Editing a minibinder against a Solirubrobacter helix-turn-helix protein

Target, a helix-turn-helix protein from Solirubrobacter (possibly one domain of it): MRSRTTDHFTRRRNVLLAQHHRDQGWSIAQIAHLLNRAPATIRGYLHDPTGTKAKARKAGYAGICHKCGAPTSGADGKGRAAQHCQRCKPQSRPRWTRETVRGAHRFWRERFGFPASSVDWSGTHARRRGGDALSRYQSARWPSQSVIRRLYGTPAAAVADAFPPEHDEHARS

Starting binder: PNMPGGMLVSRAMLRFERAVAAGSPYLDEDFQRFLRDTEAISRRYGVDPALYVKIQRERYEQAKQ

Modelled complex:
């Protein structure tokens, strides 16, 4: 489920409907069920309908990303400013599968214009090379060489799976 | 609370929201369908349509711009 450029309208819709049904005597649980949202979210809609209080609390935690130096906001869950911006934020370690590795290769090629090599996804090599290589490596979480070897045996097999010879030229639309 | 009526209006609203998101070339007709469906649900289940119509009219007017 995703929410994109209509997030303002979607939130406003849900706030107005939550208020309406609450005024008609619906329970928080009933409203949550209707709107397919968590009960805590419904309480937030009723308590903080504009989101101003949540935004103010988040803004009160000013920090600097330890990785790129960009400003951060929000808490780290331990009462301190966030240590990473959204781009640099450490992710939960994904369980890599052939499908998600294929997706990583396609995302890399789409974003940077060339297929990732075996060294592009090595933190040691990226730091040694510096510059654009390091920046590309740091732009997201990528599968390690041990993951690639486990799933495919070789990096070439993973590339071949993501970019079969006829894929882009043959499978239009 | 009127759960069956509320669920049906929610589905009608979502259908129109999807048409807007998809860039429907027939948006005026999509909105009229939403109005008709909401009126029918209102009559059958006793749901006051005013707020639902207000919300989706604002979405419709924004999408026309």
């Amino acid at each position: 489920m995703r929410s994109r450029t209509t997030d303002h309208f979607t939130r406003r819709r849900n706030v107005l409907l939550a208020q309406h049904h609450r005024d008609q005597g619906w329970s928080i649980a009933q409203i949550a069920h209707l709107l397919n949202r968590a009960p805590a979210t419904i309480r937030g809609y009723l308590h903080d309908p504009t989101g101003t209080k949540a935004k103010a609390r988040k803004a009160g935690y000013a920090g600097i990303c330890h990785k790129c130096g960009a400003p951060t906001s929000g808490a780290d869950g331990k009462g301190r400013a966030a240590q990473h911006c959204q781009r640099c934020k450490p992710q939960s370690r994904p369980r890599w599968t052939r499908e998600t590795v294929r997706g990583a290769h396609r995302f890399w090629r789409e974003r940077f214009g060339f297929p990732a090599s075996s060294v592009d996804w090595s933190g040691t090599h990226a730091r040694r090379r510096g510059g654009d290589a390091l920046s590309r490596y740091q732009s997201a979480r990528w599968p390690s060489q041990s993951v690639i070897r486990r799933l495919y045996g070789t990096p070439a097999a993973a590339v071949a799976d993501a970019f079969p010879p006829e894929h882009d030229e043959h499978a239009r639309s | 609370p009127n759960m069956p009526g509320g669920m049906l209006v929610s589905r009608a609203m979502l259908r129109f929201e999807r048409a807007v998101a998809a860039g429907s070339p027939y948006l005026d007709e999509d909105f009229q369908r939403f109005l008709r469906d909401t009126e029918a649900i209102s009559r059958r289940y006793g749901v006051d349509p005013a707020l639902y119509v207000k919300i989706q009219r604002e979405r419709y007017e924004q999408a026309k711009q």

All structures and binding outcomes here are computed predictions, and none comes from an experiment.

1. Q: What does p.Gln56Asn do in helix 3 of the starting binder, whose placement is too uncertain to assign contacts? A: Predicted affinity rises sharply, and this candidate becomes the incumbent. The shorter Asn56 makes no steady contact with the target, so contacts do not explain the gain.

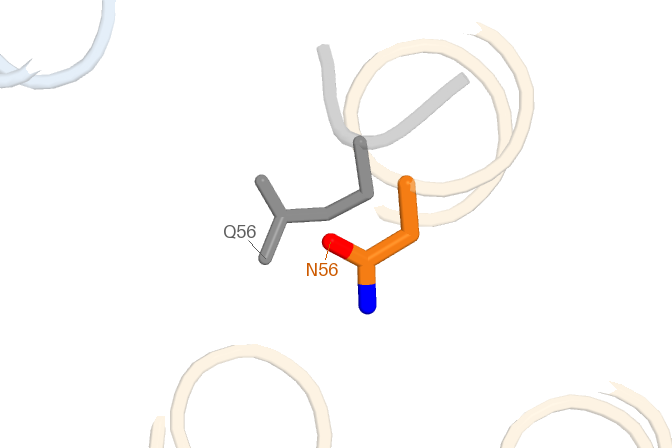
Close-up of p.Gln56Asn, with the old side chain gray and the new orange; target residues, blue elsewhere, are too distant to draw. Only one of the repeated predictions is pictured each time, with dashes for its possible hydrogen bonds; the text follows the consensus of the predictions, so the two can differ.

2. Q: Binder Tyr52, in helix 3, rests on target Leu17 and hydrogen-bonds to target His21. How does p.Tyr52Phe fare? A: It underperforms in silico and is dropped. Phe52 meets target Leu17 and His20. Binder Leu51 and Ile55 leave target Leu17, while binder Pro1, Met7 and Ser10 gain contacts. Losing the hydroxyl and its hydrogen bond probably contributes.

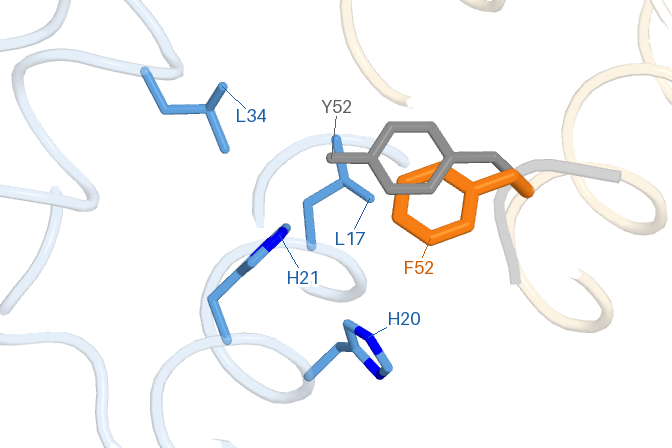
The p.Tyr52Phe edit with target Leu17, His20, His21 and Leu34.

3. Q: What follows from p.Leu14Glu in helix 1, where the binder's leucine grazes target Arg13? A: Computed binding hardly moves, and the incumbent stays. Glu14 only brushes target Arg13 and Leu34, although binder Met7, Ser10 and Glu17 gain contacts. This position seems peripheral enough to accept a charge.

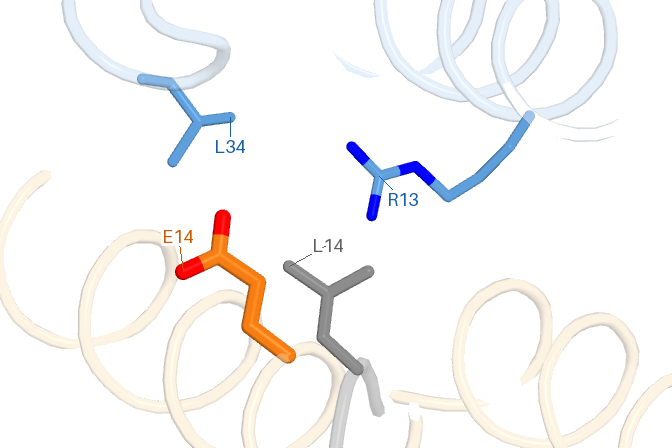
The p.Leu14Glu edit with target Arg13 and Leu34.

4. Q: Binder Ser10, in helix 1, scarcely reaches target Leu34. What does p.Ser10His bring? A: Computed binding goes up, and the edit is kept. His10 lies against target Leu34 and Leu35, while binder Met7 gains packing with target His33, and binder Tyr52 with target His21. A larger side chain probably covers the leucines better.

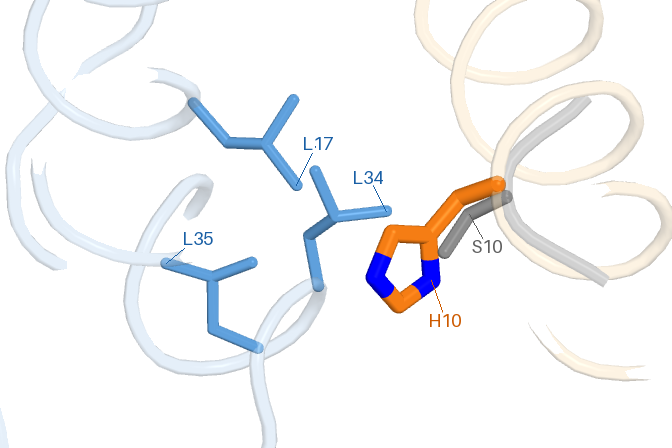
Target Leu17, Leu34 and Leu35 around p.Ser10His.

5. Q: What about p.Met13Glu, which replaces a helix 1 residue lying across target Arg13 and Leu17? A: Predicted affinity falls steeply, so methionine stays. Glu13 only skims those residues. A shorter, charged side chain probably suits leucine and the arginine's hydrocarbon stem poorly, despite the nearby positive charge.

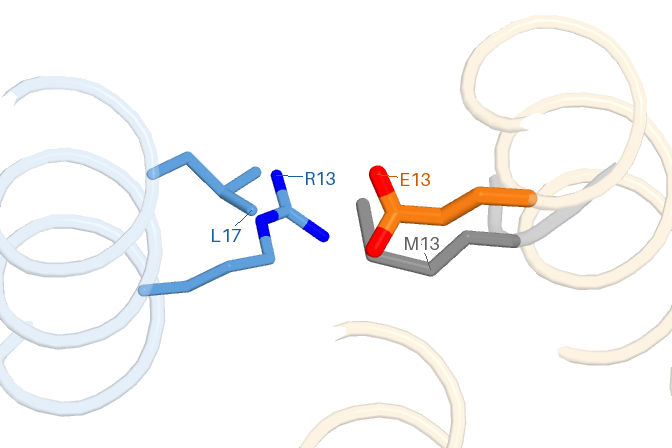
The p.Met13Glu edit beside target Arg13 and Leu17.

6. Q: Binder Ile55, in helix 3, also presses on target Arg13 and Leu17. Does p.Ile55Leu matter? A: The candidate is expected to bind about as well as the incumbent, which stands. Leu55 retains packing with target Leu17 alone, suggesting that this hydrophobic contact is the more important one.

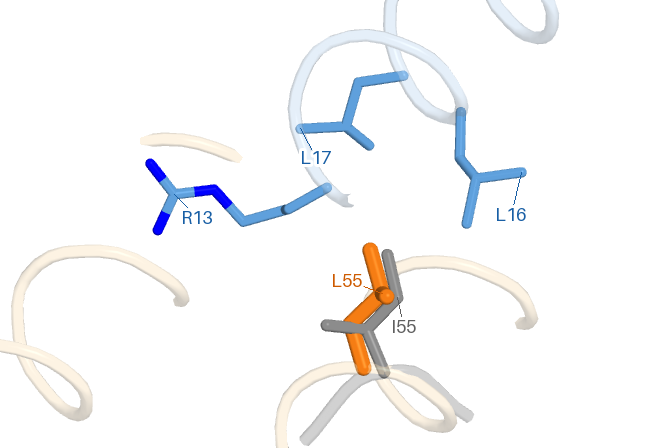
The p.Ile55Leu edit with target Arg13, Leu16 and Leu17.

7. Q: Binder Tyr52 now sits against target Leu17 and His21, hydrogen-bonding to the latter. What happens with p.Tyr52Lys? A: The candidate is expected to be a weaker binder and is set aside. Lys52 keeps the leucine contact and the hydrogen bond but loses the packing against histidine. The bond apparently cannot make up for the missing ring.

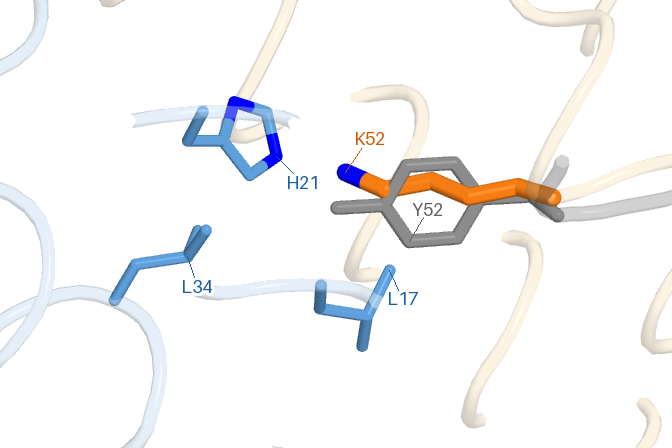
Target Leu17, His21 and Leu34 around p.Tyr52Lys.

8. Q: How does p.Tyr52Phe fare in the binder carrying His10, where the tyrosine has those same contacts? A: Computed binding drops a long way, and tyrosine stays. Phe52 keeps only target Leu17, and binder Met7 loses target His33. Together with the lysine result, this suggests that engaging target His21 fully takes both ring and hydroxyl.

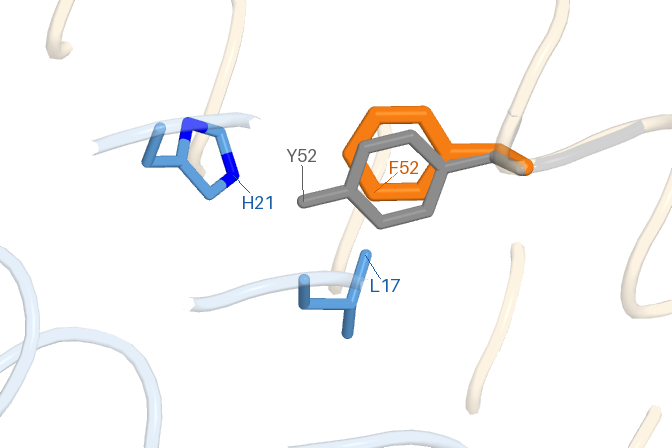
The p.Tyr52Phe edit with target Leu17 and His21, the old binder overlaid on the new pose.

9. Q: Binder Asp48, in a loop, lightly touches target His20. What is the effect of p.Asp48Ser? A: Predicted affinity is essentially level, and the edit is not kept. Ser48 touches that histidine just as lightly, so the charge seems dispensable. Binder Pro1 gains target Gly25, while binder Met7 loses target His33.

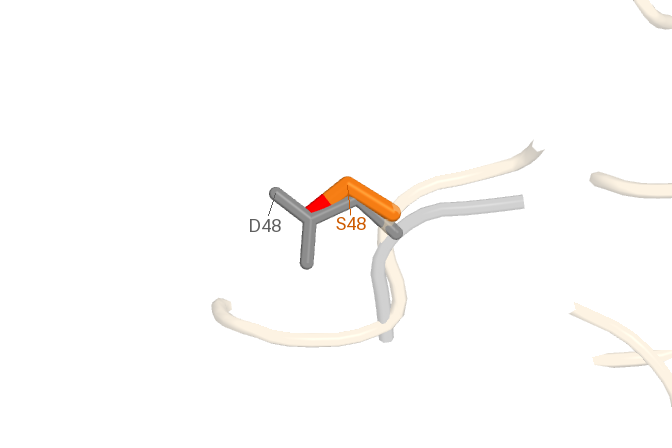
The p.Asp48Ser edit, with no target residue near enough to draw.

10. Q: What does p.Ile55Gln do where the binder's isoleucine meets target Arg13 and Leu17? A: It underperforms badly in silico and is discarded. Gln55 retains the arginine, but both it and binder Met13 lose target Leu17. Since leucine is tolerated here, the likely problem is a polar amide facing a hydrophobic patch.

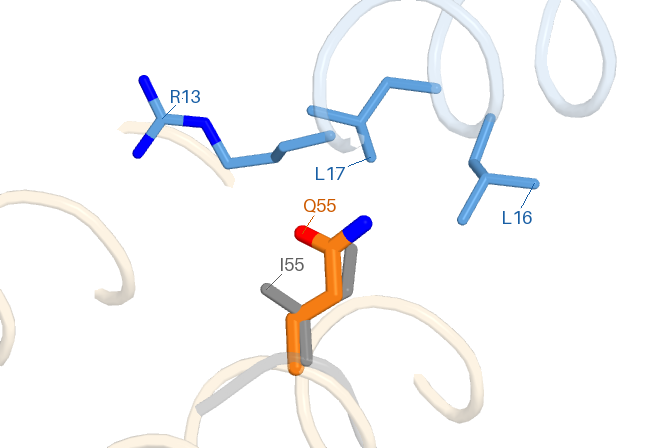
The p.Ile55Gln edit beside target Arg13, Leu16 and Leu17.

11. Q: Binder Met7, in helix 1, leans on target His33 and Leu34. How does p.Met7Gln compare? A: It roughly matches the incumbent in silico and is not adopted. Gln7 merely grazes target Trp26, His33 and Leu34, while binder Pro1 picks up target Gly25. The methionine's packing may be minor or easily offset.

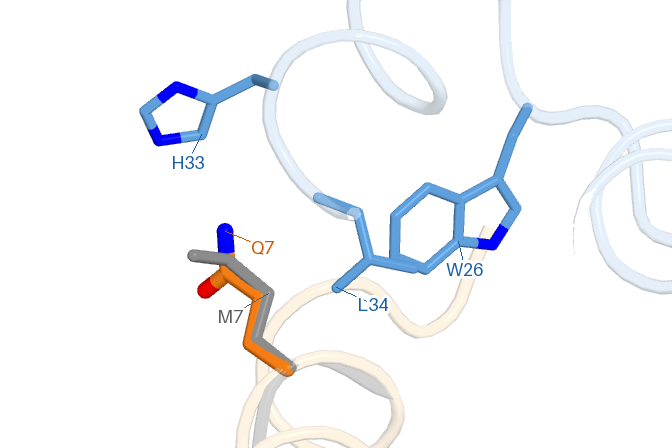
The p.Met7Gln edit with target Trp26, His33 and Leu34, the old binder overlaid on the new pose.

12. Q: Binder Gln62, late in helix 3, has no lasting target contact. What comes of p.Gln62Asp? A: Computed binding is about the same, and glutamine stays. Asp62 also finds no steady partner, which probably explains the indifference.

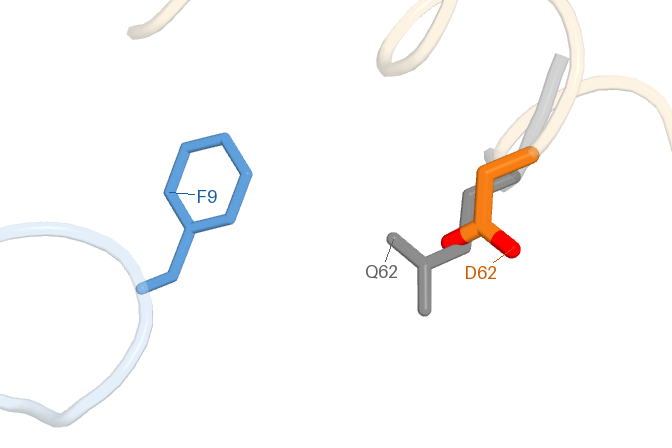
The p.Gln62Asp edit with target Phe9.

13. Q: Binder Gly6, in helix 1, just brushes target Trp26 and Leu34. What does p.Gly6Tyr change? A: Predicted affinity rises, making this the incumbent. Tyr6 settles against target His21 and Trp26, plausibly filling space that glycine leaves empty. Binder Pro1 gains target Gln30, binder Met3 gains target His33, and binder His10 hydrogen-bonds to the backbone of target Leu34. Binder Met13 loses target Leu17.

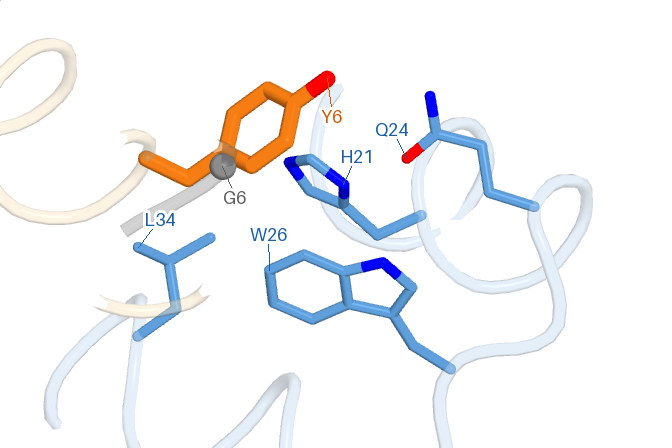
Target His21, Gln24, Trp26 and Leu34 around p.Gly6Tyr.

14. Q: Besides making that backbone bond, binder His10 contacts target Leu34 and Leu35. What results from p.His10Met? A: Predicted affinity changes little, so histidine remains. Met10 gives up the bond and nestles among target Leu17, Leu34 and Leu35. The added hydrophobic contact may compensate.

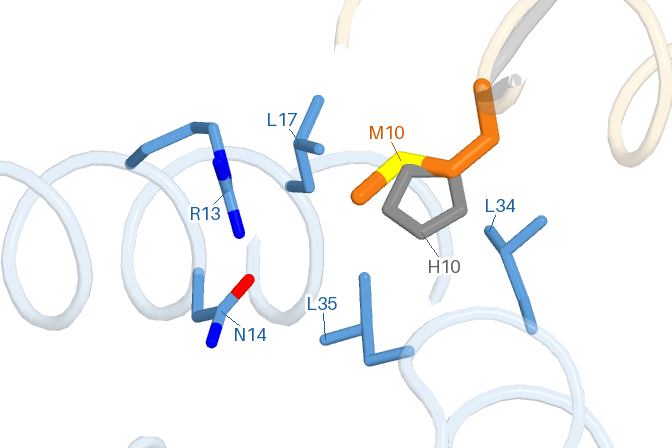
The p.His10Met edit with target Arg13, Asn14, Leu17, Leu34 and Leu35.

15. Q: Binder Arg59, in helix 3, lies against target Phe9. How does p.Arg59Ala turn out? A: A much weaker binder is expected, and arginine stays. The pose shifts, with Ala59 meeting target Phe9, Arg12 and Arg13, and binder Phe31, Glu58 and Tyr60 gaining contacts. Binder His10 loses its backbone bond, while binder Pro1 and Glu17 lose target Gln30 and Phe9 respectively. The long arginine may hold the binder in a more favorable orientation.

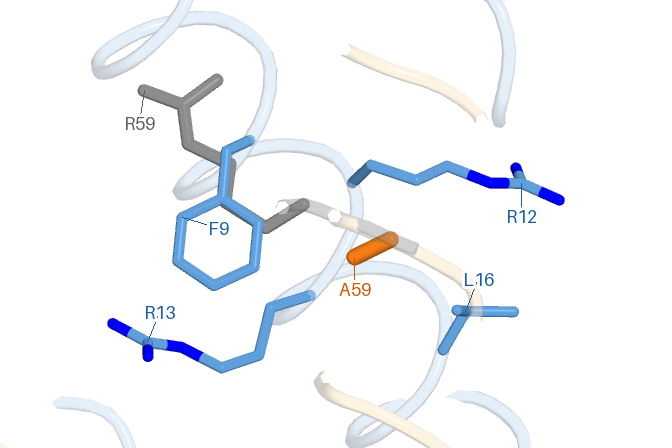
The p.Arg59Ala edit with target Phe9, Arg12, Arg13 and Leu16, the old binder overlaid on the new pose.

16. Q: What about p.His10Ile, replacing the histidine that touches target Leu34 and Leu35 and bonds to the former's backbone? A: Computed binding holds roughly steady, and the incumbent stands. Ile10 contacts only target Leu34, which binder Met7 now also meets. Covering this leucine seems to matter more than the hydrogen bond.

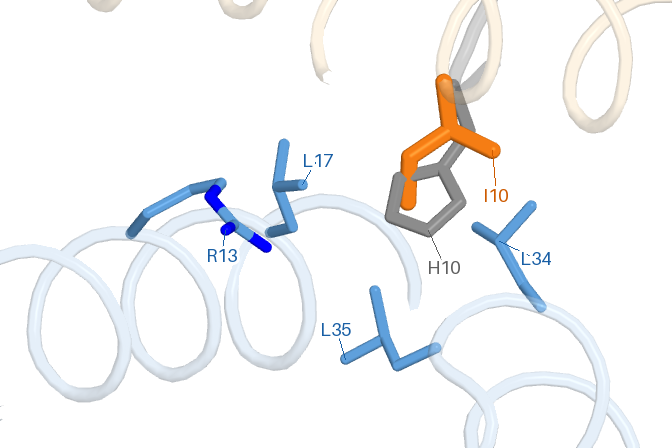
Target Arg13, Leu17, Leu34 and Leu35 around p.His10Ile.

17. Q: Binder Glu17, in helix 1, touches target Phe9 and forms a salt bridge with target Arg13. What does p.Glu17Asp do? A: It performs comparably in silico and is not carried forward. The shorter Asp17 loses the phenylalanine but keeps the salt bridge, which may be sufficient. Binder Met7 gains target Leu34.

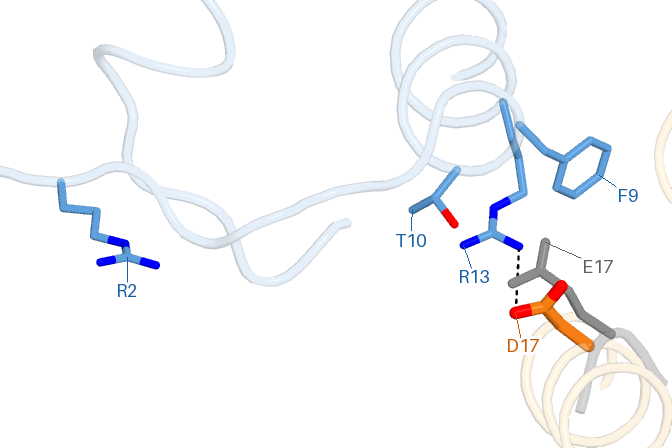
The p.Glu17Asp edit with target Arg2, Phe9, Thr10 and Arg13.

18. Q: Binder Pro1, in the N-terminal loop, rests on target Trp26 and Gln30. What follows from p.Pro1Ser? A: Predicted affinity is nearly unchanged, and proline stays. Ser1 has no stable target contact, suggesting that packing at this tip contributes little.

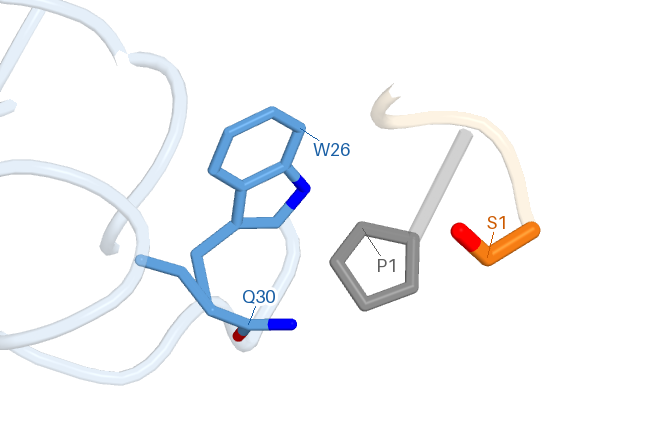
The p.Pro1Ser edit with target Trp26 and Gln30.

The best design carries p.Gly6Tyr, p.Ser10His and p.Gln56Asn. It far outperforms the start in silico and has a confidently predicted interface.

Final binder: PNMPGYMLVHRAMLRFERAVAAGSPYLDEDFQRFLRDTEAISRRYGVDPALYVKINRERYEQAKQ

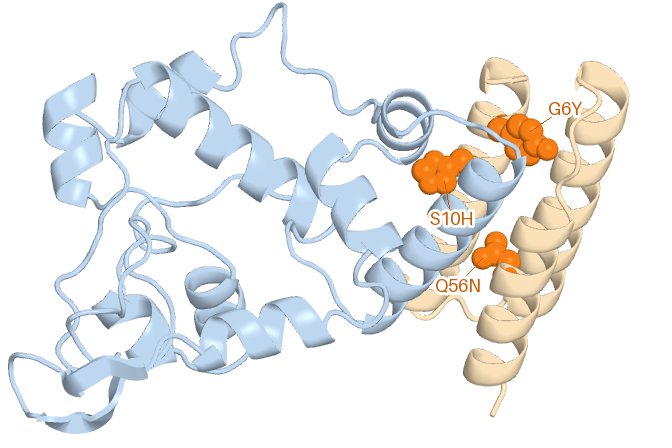
The final complex, with the target pale blue, the binder pale orange and side chains that differ from the start as orange spheres.

The predictions favor a binder whose helices 1 and 3 cover the target's surface around Leu17, from Phe9 to Trp26 and Leu34. In binder helix 3, that means tyrosine at 52 to pack and hydrogen-bond with target His21, isoleucine or leucine at 55 against target Leu17, and arginine at 59 against target Phe9. Asparagine is favored over glutamine at 56, for reasons the contacts do not reveal.

In binder helix 1, they favor tyrosine at 6 beside target His21 and Trp26, a sizeable residue at 10 (histidine, methionine or isoleucine) over target Leu34, and methionine at 13. Either acidic residue at 17 pairs with target Arg13. Binder Met3 and Leu51 also line the interface but are untested.

The edits to avoid in the binder are glutamate at 13, phenylalanine or lysine at 52, glutamine at 55 and alanine at 59, each of which lowers predicted affinity.